# Fitting an antibody to a gamma-glutamylcyclotransferase family protein

An arginine on a helix is the landmark of this site, on a gamma-glutamylcyclotransferase family protein from Verrucomicrobiota. The binder is an antibody Fv, and its heavy CDR-H3 loop gathers around that arginine. Every structure here is a prediction, and every change in binding is a model's estimate rather than a measurement.

Target sequence: MNTGKLLFVYGTLKRACSNHHYLSNQEFVGAARTTPGFCLYALDGFPGMVAMPDEREGVVGEIWSVDAAALVRLDGLEGLTEGMYRREIVPLLAPYANRGIEGYLYARSIQGRHEVGSTWNE

Starting antibody: VH: EVKLEESGAELVRPGASVTLSCAASGYTFTDYHIHWVKQPPVGGLEWIGTLRPKFGFSAYNQNFKGRATLTADKSSSTAYMELRSLTSEDSAVYYCTRLNIYPSEDDDLLGMDYWGQGTSVTVSS VL: DIQMTQSPSSLSASLGGKVTITCQSSQDIDNIIGWYQHKPGKGPRLLIHYASKLAPDIPSRFSGSGSGRDYSFSISNLEPEDTATYYCLQLYSDNATFGAGTKLELK

Numbering runs sequentially along each chain. The arginine is target R73, which forms hydrogen bonds with the backbone of heavy I101, D108 and L109. Heavy CDR-H1 and CDR-H2 meet a target loop carrying T81 and E82, while the light chain touches target A68, A69, V72 and T81. Each candidate is built from the best design so far and compared with it.

## 1. Heavy A59N + Y102N + P103M + L109W

The predicted effect of these four changes is strongly negative. Beforehand, heavy A59 sits against target T81 and E82, and heavy Y102, P103 and L109 surround target R73, with the proline also touching target H21 and Y22. The variant has no reliable placement. Added bulk or the loss of proline's rigidity could be responsible, but no change is isolated.

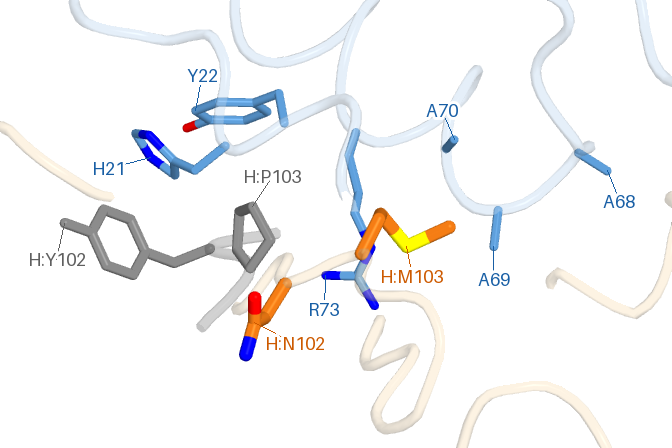
Heavy P103M + Y102N, overlaid on the earlier pose near target H21, Y22 and R73, with old side chains gray, new ones orange and target residues blue. Each close-up shows one of several predicted models, with close polar atoms joined by dashes; the text follows the consensus of the predictions, so the two can differ.

## 2. Heavy H33E

This change is computed to be highly unfavorable. Heavy H33, in CDR-H1, hydrogen-bonds to target E82, and with glutamate in its place the model finds no convincing complex. The likely problem is that a hydrogen-bond donor gives way to a negative charge facing another negative charge.

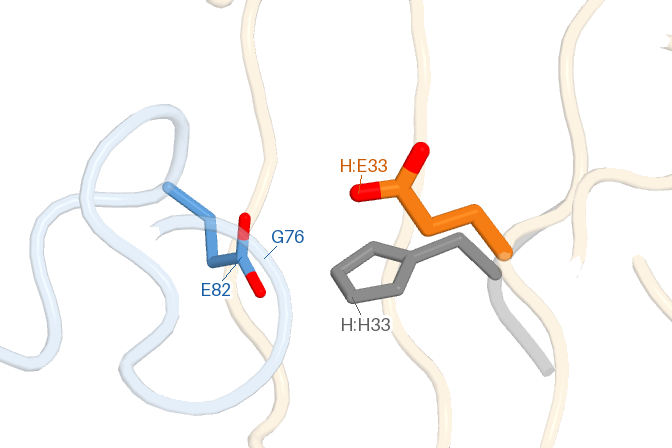
Heavy H33E, overlaid on the earlier pose beside target G76 and E82.

## 3. Light I32T

Threonine here has a negative predicted effect. Light I32, in CDR-L1, rests on target A69 and V72, whereas threonine reaches only the valine. A shorter, more polar side chain probably covers this nonpolar helix face less well. Light D94 also trades its side-chain hydrogen bond with target T81 for a backbone one.

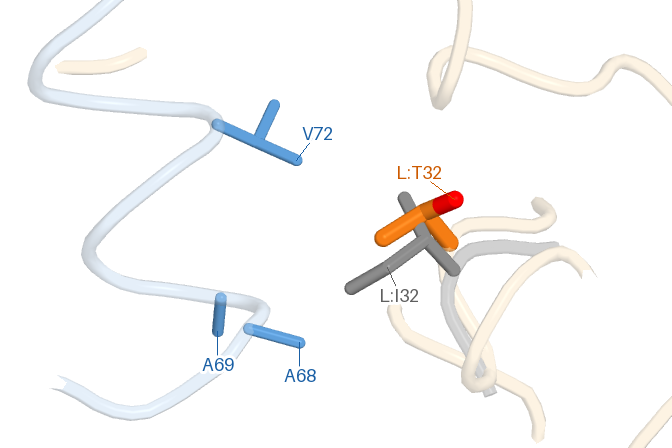
Light I32T with target A68, A69 and V72.

## 4. Heavy F57E

The computed result is strongly unfavorable. Heavy F57, in CDR-H2, lies across target E82, M84 and R108. Glutamate still touches the first two and makes a salt bridge with R108, which looks attractive in isolation. However, heavy R52 loses its salt bridge to target E82, and heavy T50 loses contact with target T81. An acid so close to E82 seems to disturb more than its new ion pair repays.

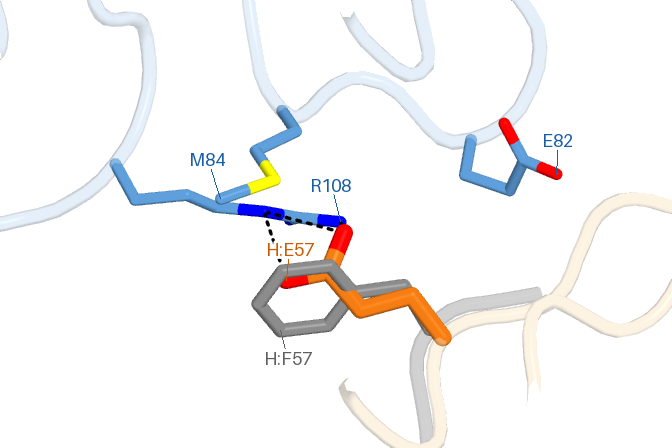
Heavy F57E with target E82, M84 and R108.

## 5. Light D94S

The predicted effect is positive. At this CDR-L3 position, aspartate and serine both touch target T81 and hydrogen-bond to it, so the contacts do not explain the gain. Serine may simply keep the bond without bringing a charge near target E82. Light D94S is carried forward.

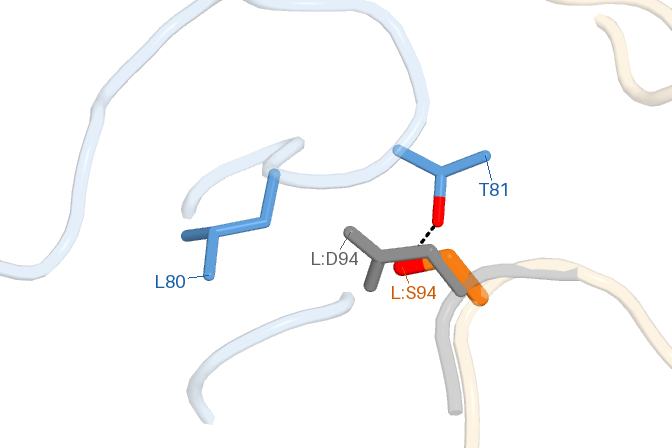
Light D94S with target L80 and T81.

## 6. Heavy R52K

Although it preserves the charge, this change is computed to be unfavorable. Heavy R52, in CDR-H2, hydrogen-bonds to the backbone of target G76 and L77 while forming a salt bridge with target E82. Lysine keeps the backbone bonds but loses the bridge. Heavy T50 gains a hydrogen bond to E82, and heavy P103 slips off target R73. Arginine's broad guanidinium group can apparently serve more partners at once than lysine's single amine.

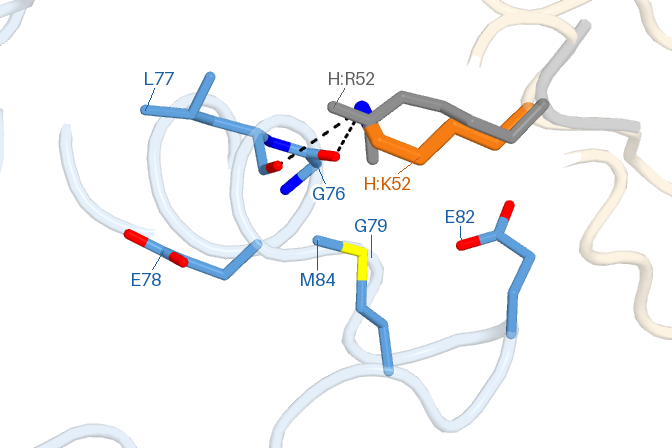
Heavy R52K with target G76, L77 and E82.

## 7. Heavy F57I + P103D + L110F + light D30S

Together these have a strongly negative predicted effect. The original residues span the interface: heavy F57 by target M84, heavy P103 by target Y22, heavy L110 on target V72 and R73, and light D30 on target A68. The variant's position on the target is uncertain, so neither its new contacts nor the responsible change can be identified.

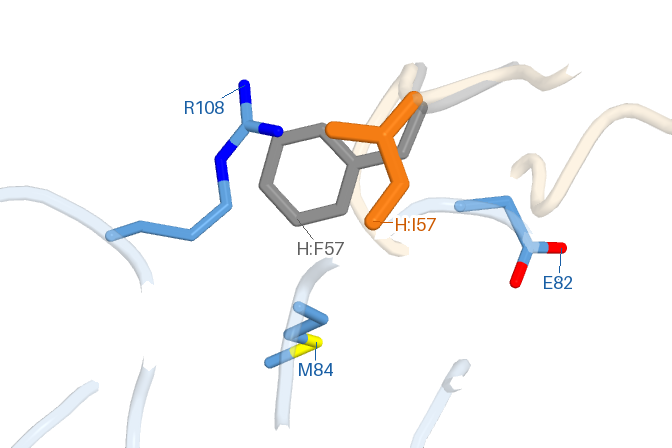
Heavy F57I with target E82, M84 and R108.

## 8. Heavy L110R

Arginine at this position is computed to be very unfavorable. Heavy L110, in CDR-H3, nestles against target V72 and R73, and its replacement leaves no dependable pose. Plausibly, the change both removes a hydrophobic contact and puts a positive charge beside the target's own arginine.

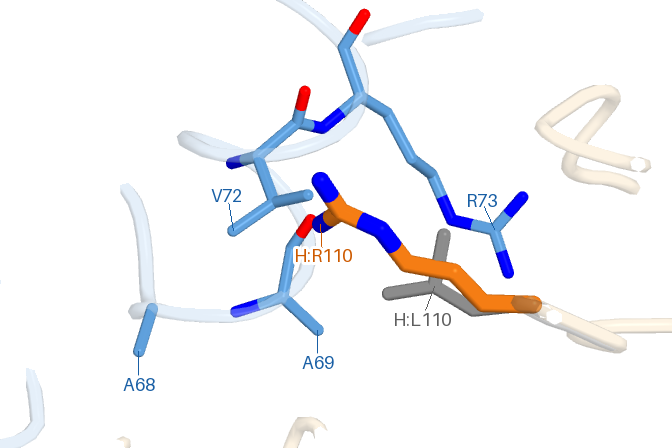
Heavy L110R, overlaid on the earlier pose near target A69, V72 and R73.

## 9. Heavy Y102I

Here the predicted effect is positive. In the best design so far, heavy Y102 leans on target Y22 and makes a backbone hydrogen bond to target R73. Isoleucine only grazes those residues and target H21, but heavy D108 gains a salt bridge with R73. The smaller side chain may let CDR-H3 settle differently around the arginine, showing how a change could help through a neighbor. Heavy Y102I joins light D94S.

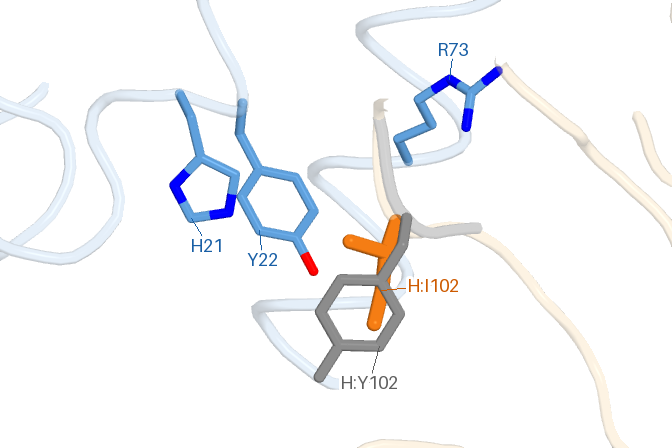
Heavy Y102I with target H21, Y22 and R73.

## 10. Heavy F57L + D107N + light D30E + Y92W

This combination is computed to be favorable. Light Y92, in CDR-L3, only brushes target V72, while tryptophan lies against both target A68 and V72. Heavy L57 keeps the phenylalanine's partners, light E30 still touches target A68, and heavy 107 has no lasting target contact before or after.

Fuller coverage of the helix is a reasonable explanation, though tryptophan is never tested alone. The salt bridge between heavy D108 and target R73 disappears, so a gain evidently does not require it. All four changes are kept.

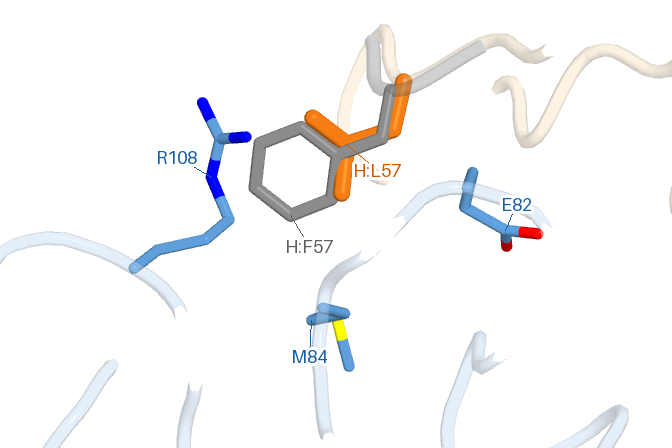
Heavy F57L with target E82, M84 and R108.

## 11. Heavy L57D + S58H + I101E + P103F

The predicted effect is sharply negative. Heavy L57 covers target E82, M84 and R108, heavy S58 skims E82, and heavy I101 and P103 press against target R73. No trustworthy pose remains after the changes. Aspartate at heavy 57 recalls the glutamate in candidate 4, but a new charge and a bulky ring in CDR-H3 are also suspects.

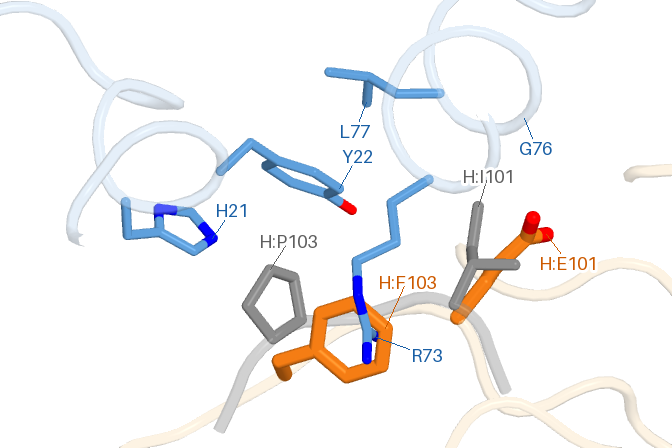
Heavy P103F + I101E, overlaid on the earlier pose near target H21, Y22, R73 and G76.

## 12. Heavy F55N

Asparagine is computed to be strongly unfavorable. Heavy F55, in CDR-H2, sits on target F46 and M84, an aromatic and sulfur-containing patch well suited to a phenyl ring. The variant cannot be placed with confidence, probably because a small polar amide is a poor substitute for that hydrophobic surface.

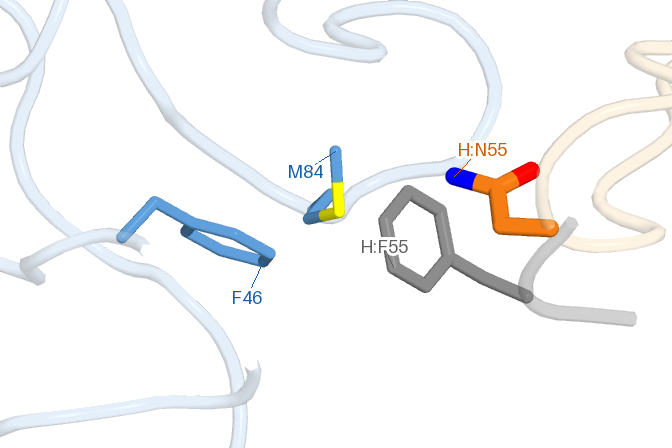
Heavy F55N with target F46 and M84.

## 13. Heavy H33L + R52L + S58T + light S94F

These changes have a large negative predicted effect. They remove the polar groups with which heavy H33 and R52 hold target E82 and light S94 holds target T81. The antibody adopts a different pose: heavy L52 meets target P91, light F94 meets target T35, heavy L33 grazes target N98, and heavy T58 has no steady partner. Losing several polar anchors together likely explains the move.

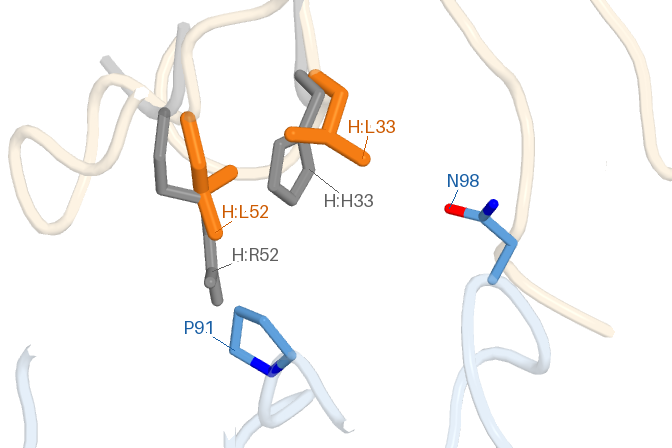
Heavy R52L + H33L near target P91 and N98, with the old binder overlaid on the new pose.

## 14. Heavy F55R + L109I + light I32A + S94F

The set is computed to be highly unfavorable. Heavy R55 still touches target F46 and M84, heavy I109 keeps the backbone bond to target R73, and light F94 contacts target G76 and T81, now bonding to T81 through its backbone. Light I32 had covered target A68, A69 and V72, but alanine scarcely reaches V72.

Elsewhere, gains such as the heavy D108 salt bridge to target R73 come with lost packing at target T81, E82 and R108. Thinner helix coverage and a charge on a hydrophobic patch may both contribute.

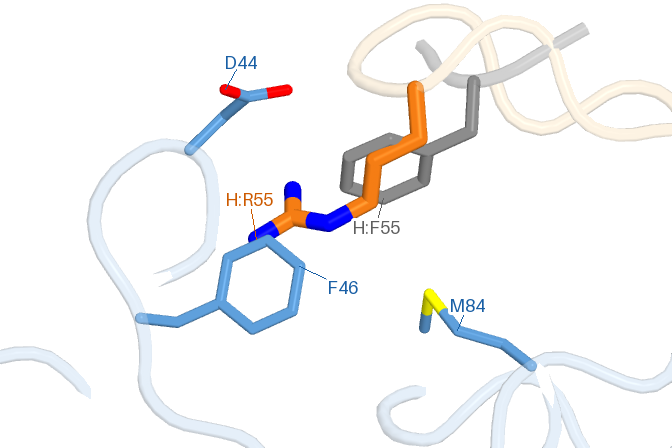
Heavy F55R with target D44, F46 and M84.

## What this target wants

The best design overall is candidate 10, carrying heavy F57L + Y102I + D107N and light D30E + Y92W + D94S. It is predicted to bind far better than the start, with a confidently modelled interface.

Final antibody: VH: EVKLEESGAELVRPGASVTLSCAASGYTFTDYHIHWVKQPPVGGLEWIGTLRPKFGLSAYNQNFKGRATLTADKSSSTAYMELRSLTSEDSAVYYCTRLNIIPSEDNDLLGMDYWGQGTSVTVSS VL: DIQMTQSPSSLSASLGGKVTITCQSSQDIENIIGWYQHKPGKGPRLLIHYASKLAPDIPSRFSGSGSGRDYSFSISNLEPEDTATYYCLQLWSSNATFGAGTKLELK

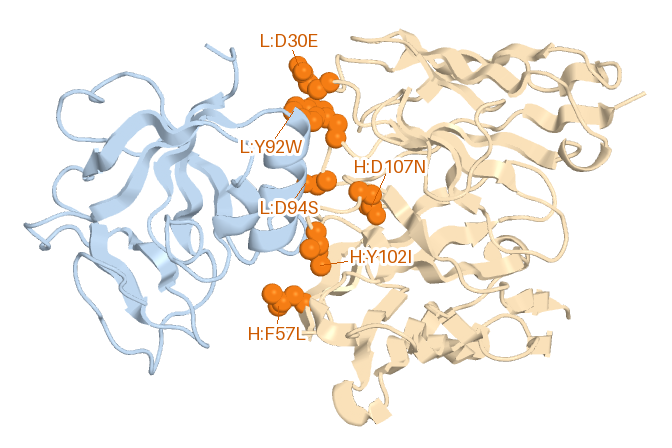
The final complex, with the target pale blue, the binder pale orange and side chains that differ from the start as orange spheres.

Around target E82, the predictions favor hydrogen-bond donors: histidine at heavy 33 and arginine, rather than lysine, at heavy 52. Light 94 does best with a small, neutral serine bonding to target T81.

The nonpolar surfaces favor hydrophobic partners. Heavy F55 covers target F46 and M84, with leucine or phenylalanine beside it at heavy 57. Heavy L110, light I32 and light W92 cover the helix around target V72, although the evidence for tryptophan comes from a combined change. Target R73 is held by the backbone of heavy 101, 108 and 109, with heavy P103 alongside and isoleucine preferred to tyrosine at heavy 102.

The predictions argue against acids at heavy 33 or 57, a positive charge at heavy 110, and smaller polar residues at heavy 55 or light 32. A new salt bridge is no guarantee of improvement when the surrounding contacts suffer.